Minibinder designs against a Bacillaceae 3-hydroxyacyl-ACP dehydratase

Target sequence: MNSHHSIIQTALPHRYPFLMVDKVLEIDEGKAVKAVKTISENDWYITNDHGVMPNFLVIEALAQLGAFVAKDQKNQLGFLTSIKGAEFIHEASVGDQVQLFYEVKRLKKGFVLGKGYAEVNGQPIVKVDEIVIYQTSSSNE

Starting binder, 65 residues: MKKINAELSKEQIEQVQKNGKNEEKVKELVKEAIKILLSSFDLSEDEYHRLLEAIAAISYSPYLQ

Computed backbone of the complex, before any changes:
């Protein structure tokens, strides 16, 4: 596995959709990726009334990892098209470090099908049996 | 614990595939797709509104000015 920091600096675009992942810790290209997101009080989804990351955004972060694992397709834009078997077990709070795990199940003509889950301190918070994204290329020659 | 499923219809997926290189159309399609996906979750009215606003803001980010 190549340098994780070099991959993060190069592969994490500030384009659409906005990146919900702080850094990639491990990547097995085309197969699996492990990453982290630290929840800050200054994150755009945090409010004074609720200091938690909404579980749907955890799923969005997992979908973005799917886009990373399939980066050889020169893709910028990914669309969440399907979520199957999502379980919301717990919510991550400000100060938590969310560990994100995504595993590719199948690649098919622009579609990335994978399995995802997330943990805080080794305790699962979100599990998804299947996340499907569709990737398209952008005109950024 | 109940597992939640949410998915776009075949027609919606075909529209994404057809328009996937048009950035403005893609942003519209993503916004509509998120509305459909969120409707499958048991969200409070406030959570639903916050997530829609947030995702719309990401899709139409002021970072591109």
């Amino acid at each position: 596995m190549n340098s994780h920091h070099s991959i993060i600096q190069t592969a994490l675009p500030h384009r659409y959709p906005f990146l919900m992942v702080d850094k990639v810790l491990e990547i097995d290209e085309g197969k699996a990726v492990k990453a982290v997101k630290t929840i800050s009080e200054n994150d755009w989804y945090i409010t004074n009334d609720h200091g938690v990351m909404p579980n749907f955004l955890v799923i969005e972060a997992l979908a973005q990892l799917g886009a990373f694992v399939a980066k050889d397709q020169k893709n910028q834009l990914g669309f969440l098209t399907s979520i199957k078997g999502a379980e919301f077990i717990h919510e991550a709070s400000v100060g938590d470090q969310v560990q994100l795990f995504y595993e590719v199940k199948r690649l098919k003509k622009g579609f990335v099908l994978g399995k995802g889950y997330a943990e805080v301190n080794g305790q699962p918070i979100v599990k998804v049996d299947e996340i499907v994204i569709y990737q398209t290329s952008s005109s950024n020659e | 614990m109940k597992k939640i499923n949410a998915e776009l219809s075949k027609e919606q997926i075909e529209q994404v595939q057809k328009n996937g290189k048009n950035e403005e159309k893609v942003k519209e399609l993503v916004k509509e797709a998120i509305k459909i996906l969120l409707s499958s979750f048991d969200l409070s009215e406030d959570e639903y509104h916050r997530l829609l606003e947030a995702i719309a803001a990401i899709s139409y980010s002021p970072y591109l000015q």

The site includes a target strand running from F79 to F88 and a hydrophobic patch around target F56. The binder's first strand pairs with the target backbone at T81, I83, G85 and A86. Its helix 1 lies against target F111 and Y134, while helices 2 and 3 cover the patch. Below, target residues are labelled as such, and all others are the binder's.

All structures and outcomes here are computed, not measured, so real binding may differ. Each design is compared with the baseline, the best design so far.

Design 1. For binding to the target, L51M is predicted to be inconsequential. In helix 3, methionine touches target P54 and L57 just as leucine does, which suggests either hydrophobic side chain can fill this spot. The starting binder remains the baseline.

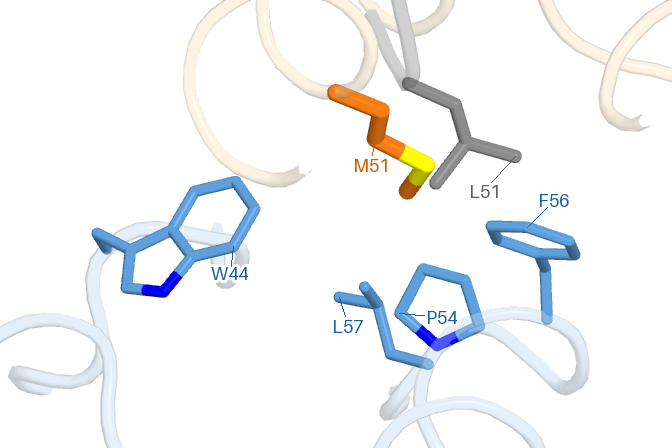
L51M beside target W44, P54, F56 and L57, with the old side chain gray, the new one orange and target residues blue. The close-ups each come from a single predicted structure, whose polar contacts are dashed; the discussion ignores those that don't recur across predictions.

Design 2. For the V30A variant, the computed result is a gain in binding over the baseline. This helix 2 position rests against target F79 both before and after it shrinks, so the contacts do not explain the gain. V30A is carried forward.

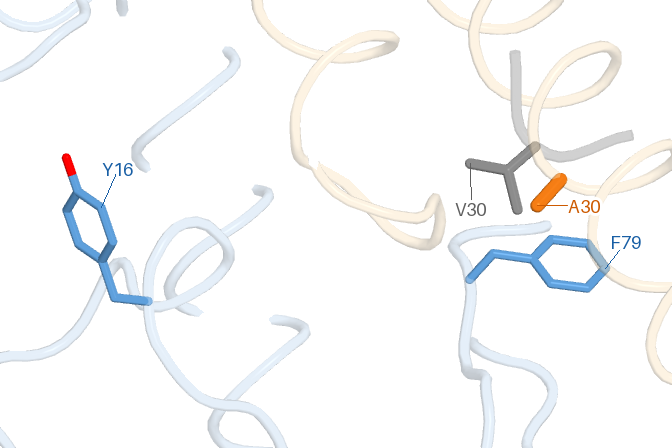
V30A with target Y16 and F79.

Design 3. The binder bearing M1K+L37T+S59M is predicted to stick far worse than the baseline. The N-terminal residue loses target E87, and the smaller, more polar T37 in helix 2 only grazes target L80, where leucine made firm contact. M59 in helix 3 reaches target F18, and the binder shifts. Weaker hydrophobic packing may contribute, but no change is isolated. All are dropped.

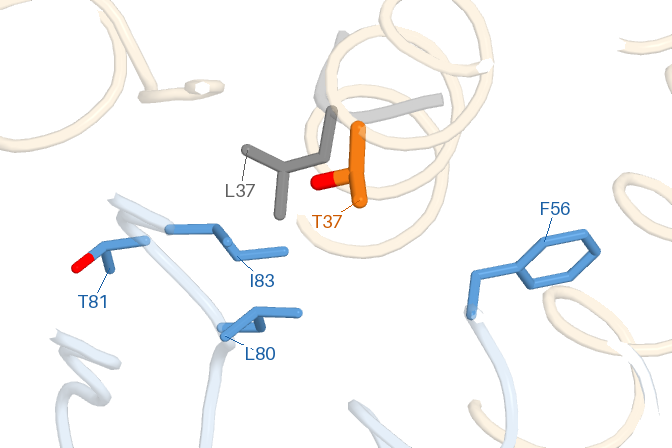
L37T with target F56, L80, T81 and I83.

Design 4. Predicted binding after S59H is stronger. Serine has no lasting contact with the target, whereas histidine hydrogen bonds to target E60 and the backbone of target G78, and lies against target L80. Its longer reach and polar ring probably suit this partly polar spot, even though A30 loses target F79. S59H joins the baseline.

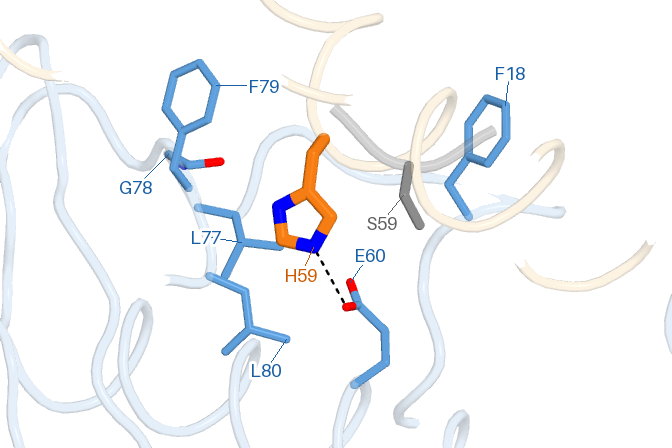
S59H with target F18, E60, L77, G78, F79 and L80.

Design 5. I4V+L8G+Q17M is predicted to be very harmful to binding. The variant cannot be placed reliably, so its contacts are unknown. In the baseline, I4 and L8 pair with the target backbone at either end of the binder's strand, and Q17 in helix 1 meets target F111 and Y134. A flexible glycine could loosen that pairing, though the blame cannot be divided. The baseline stands.

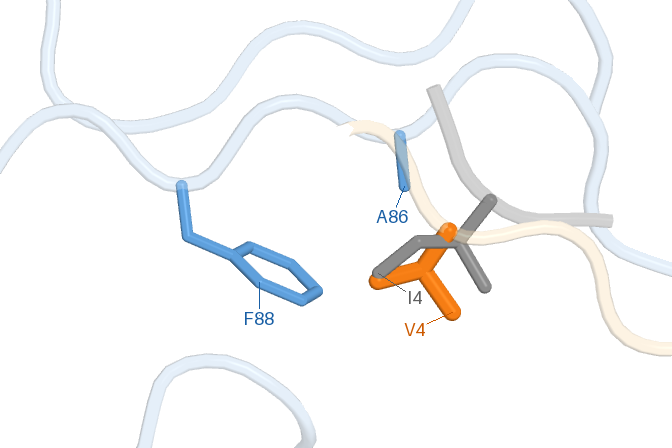
I4V with target A86 and F88.

Design 6. For K3T+V16S+L37Y, the computed result is a large loss of binding relative to the baseline, again with no dependable placement. Threonine cannot make K3's salt bridges to target E87 and D129. Serine lacks the hydrophobic surface V16 offers target F79 and Y134, and tyrosine adds bulk where L37 meets target L80. Any of these could matter, and none is kept.

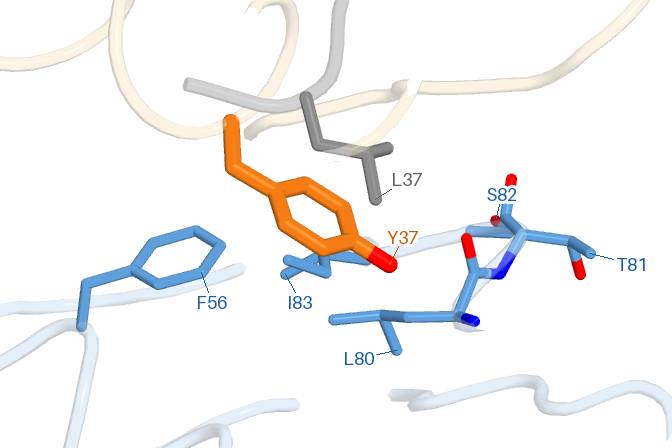
L37Y, laid onto the earlier design's pose, with target F56, L80, T81, S82 and I83.

Design 7. The binder bearing L29F is expected to stick less well than the baseline. Leucine in helix 2 contacts target F79, but phenylalanine finds no lasting partner on the target. The rigid ring perhaps fits this space poorly. L29 stays.

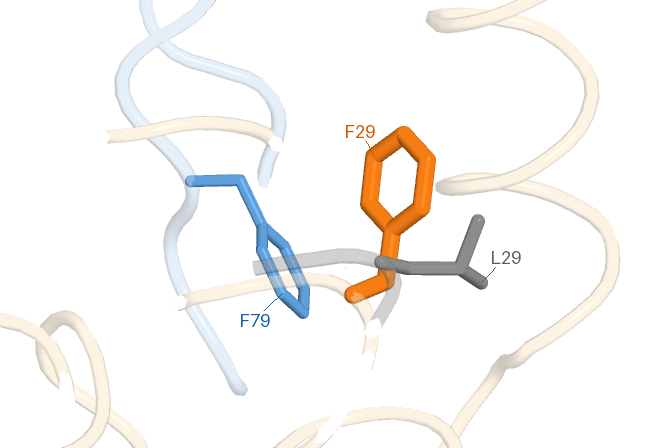
L29F with target F79.

Design 8. Predicted binding after E7A is much weaker. Alanine still touches target S82 from the binder's strand, but the salt bridge to target K84 is gone. Elsewhere, Q17 loses target Y134 and L29 loses target F79. A polar side-chain contact here may help hold the paired strands in place. E7A is dropped.

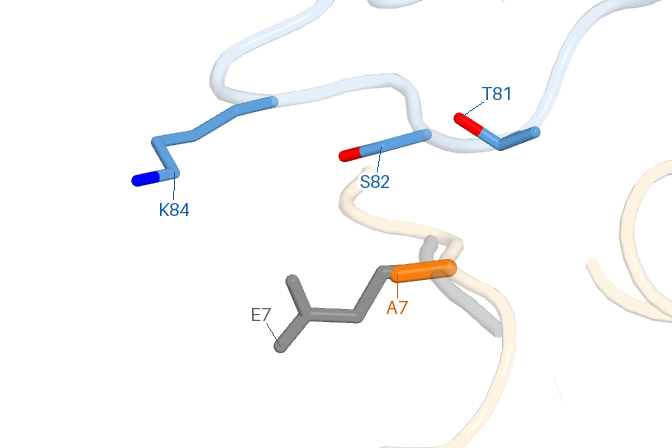
E7A with target T81, S82 and K84.

Design 9. For binding to the target, A54F+H59W+S61M is predicted to be harmful. In helix 3, position 54 trades target W44 for target F18. W59 spreads over target P13, H14 and L77 to F79 but lacks histidine's hydrogen bonds, and M61, in the following loop, has no stable contact. The lost bonds are a plausible cause, though not an isolated one. The baseline is unchanged.

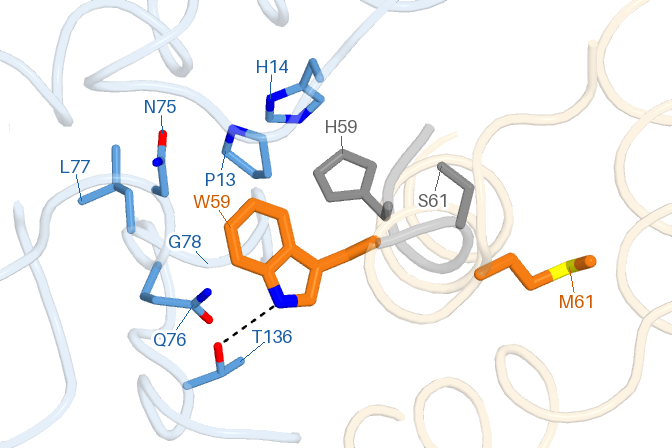
H59W+S61M with target P13, H14, N75, Q76, L77, G78 and T136.

Design 10. For G20L+L29V+I58L, the computed result is a loss of binding relative to the baseline. L20 in helix 1 meets target F79, Y134 and T136, considerably more than glycine reaches. However, V29 loses target F79, V16 loses target Y134, and position 58 in helix 3 exchanges target F18 and E60 for target L19. The added packing apparently fails to offset the rest, and the set is dropped.

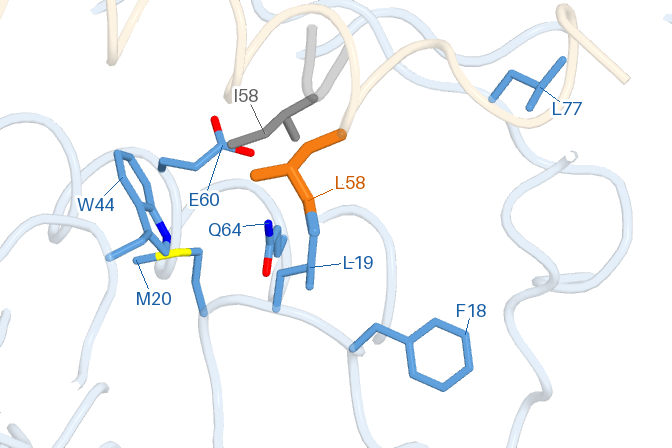
I58L with target F18, L19, M20, W44, E60, Q64 and L77.

Design 11. The binder bearing F41P is predicted to stick about as well as the baseline. Phenylalanine, in the loop after helix 2, nestles among target F56, I59, I83, A86 and F88, while proline merely brushes target H50 and E91. The binder shifts, bringing I13 onto target F79 and T81 and I34 onto target W44, which may compensate. F41 stays.

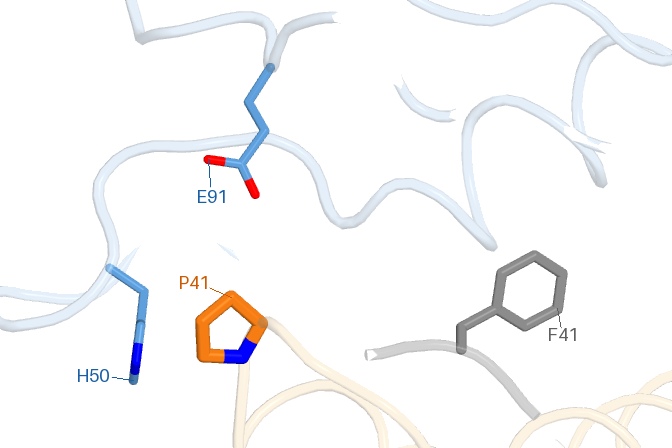
F41P, with the old binder laid onto the new pose, near target H50 and E91.

Design 12. Predicted binding after I4L is weaker. The backbone hydrogen bonds to target G85 and A86 persist, and leucine adds contact with target F88, while F41 loses target A86. Leucine may disturb that neighboring packing, or suit a strand less well than β-branched isoleucine. I4 stays.

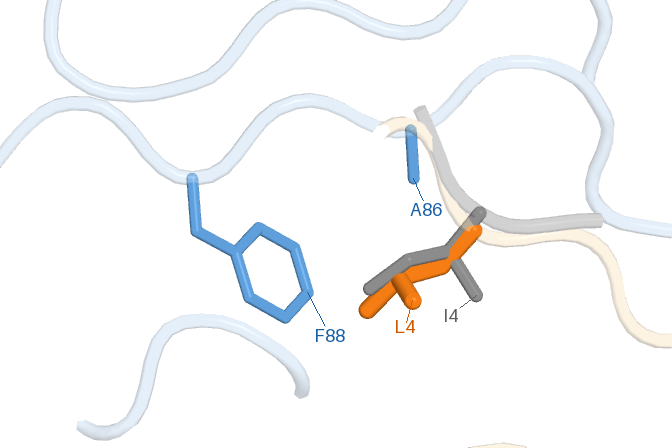
I4L with target A86 and F88.

Design 13. F41M is predicted to be very harmful to binding. Methionine keeps target F56 and F88 but loses target I59, I83 and A86, and the binder shifts. Proline gives up more of this pocket at no clear cost, so lost packing alone is not the explanation. The outcome may depend on how the whole binder resettles. F41M is dropped.

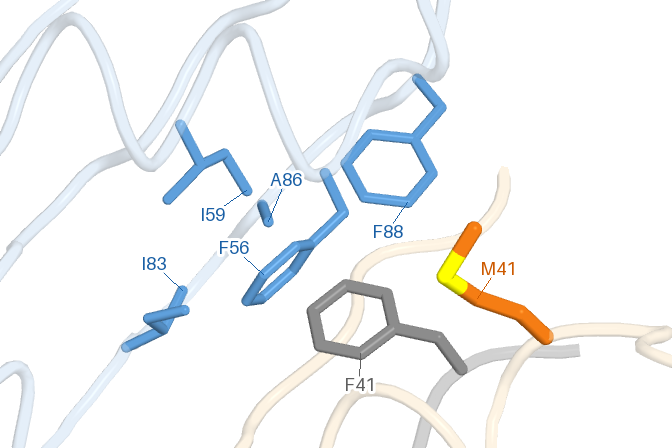
F41M with target F56, I59, I83, A86 and F88.

Design 14. For L29K+A33V+Y63W, the computed result is a large loss of binding relative to the baseline. K29 still touches target F79 but brings a charge to that hydrophobic surface, and V33 in helix 2 makes only glancing contact. Near the C-terminus, W63 loses tyrosine's contact with target F79 and its hydrogen bond to target T136. The binder also shifts, and no single cause can be assigned. None is kept.

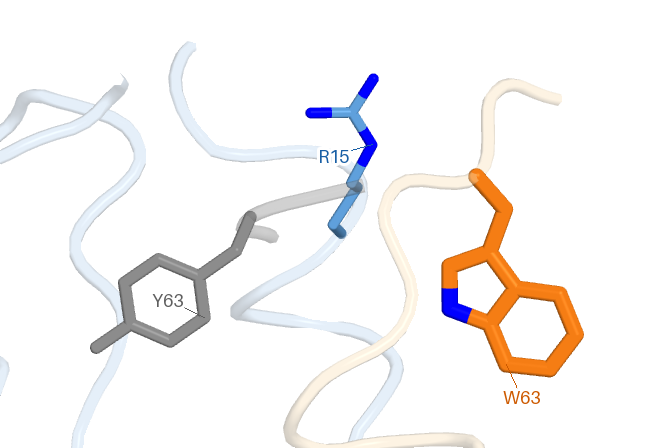
Y63W, with the old binder laid onto the new pose, near target R15.

Design 15. The binder bearing I4H is expected to stick worse than the baseline. The backbone bonds to target G85 and A86 again survive, so the contacts say little. Like leucine, histidine lacks β-branching, which may matter in this strand. I4 is retained.

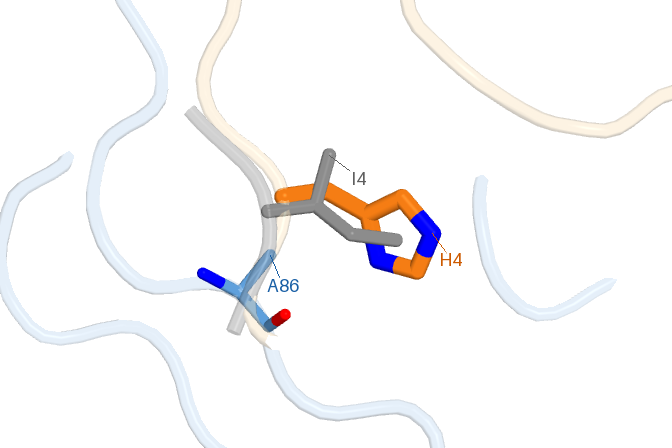
I4H with target A86.

Design 16. Predicted binding after E7T+Q17K+E53I is stronger. T7 gives up the salt bridge to target K84 but hydrogen bonds to target S82, a polar contact that alanine could not make. K17 loses target F111 and gains a hydrogen bond to target Y134. Position 53 in helix 3 has no stable target contact before or after. The binder adopts a different pose, so the gain belongs to the set, which becomes the baseline.

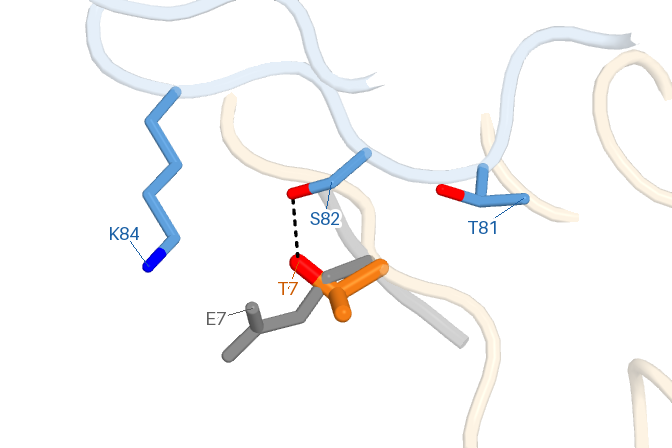
E7T with target T81, S82 and K84.

Design 17. For binding to the target, K2L+K17N+L52F is predicted to be very harmful. Position 2 remains at the fringe of the interface, and the shorter N17 loses target Y134. In helix 3, F52 keeps target L80 but trades target F56 and I83 for target T81 and S82 as the binder shifts. Either lost anchor could contribute. The set is dropped.

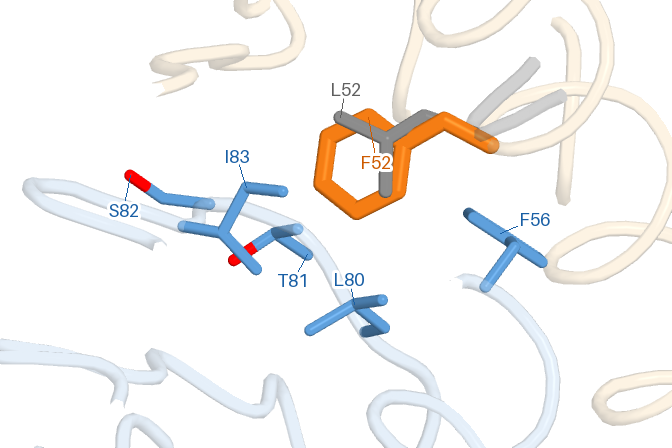
L52F with target F56, L80, T81, S82 and I83.

The best overall is design 16, which carries E7T+Q17K+V30A+E53I+S59H and is predicted, in a confidently modelled complex, to bind far better than the starting binder.

Final sequence: MKKINATLSKEQIEQVKKNGKNEEKVKELAKEAIKILLSSFDLSEDEYHRLLIAIAAIHYSPYLQ

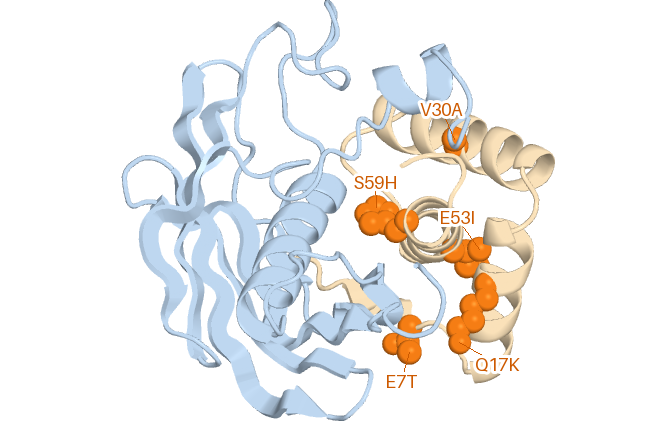
The whole final complex, with the target pale blue, the binder pale orange and side chains that differ from the start as orange spheres.

The predictions favor a binder that pairs its backbone with the target strand through I4, A6 and L8. Isoleucine is preferred at position 4 over leucine or histidine. K3 supplies a positive charge for target E87 and D129, and position 7 appears to need a polar side chain that reaches target S82 or K84.

They also favor hydrophobic cover for target F56 and F79. In the final pose, L37, Y48, L51, L52 and I55 surround the former, and I13, V16, A56 and Y60 meet the latter. F41 now lies by target H50, V52 and P54, and the small A30 by target I8. Histidine at position 59 hydrogen bonds to target E60 and is favored over serine on its own, whereas K17's bond to target Y134 has support only from combined changes.

The single changes the predictions argue against are alanine at 7, leucine or histidine at 4, phenylalanine at 29 and methionine at 41. Extra bulk is no dependable route to better predicted binding, and designs that give up hydrogen bonds or salt bridges without replacing them tend to fare worse.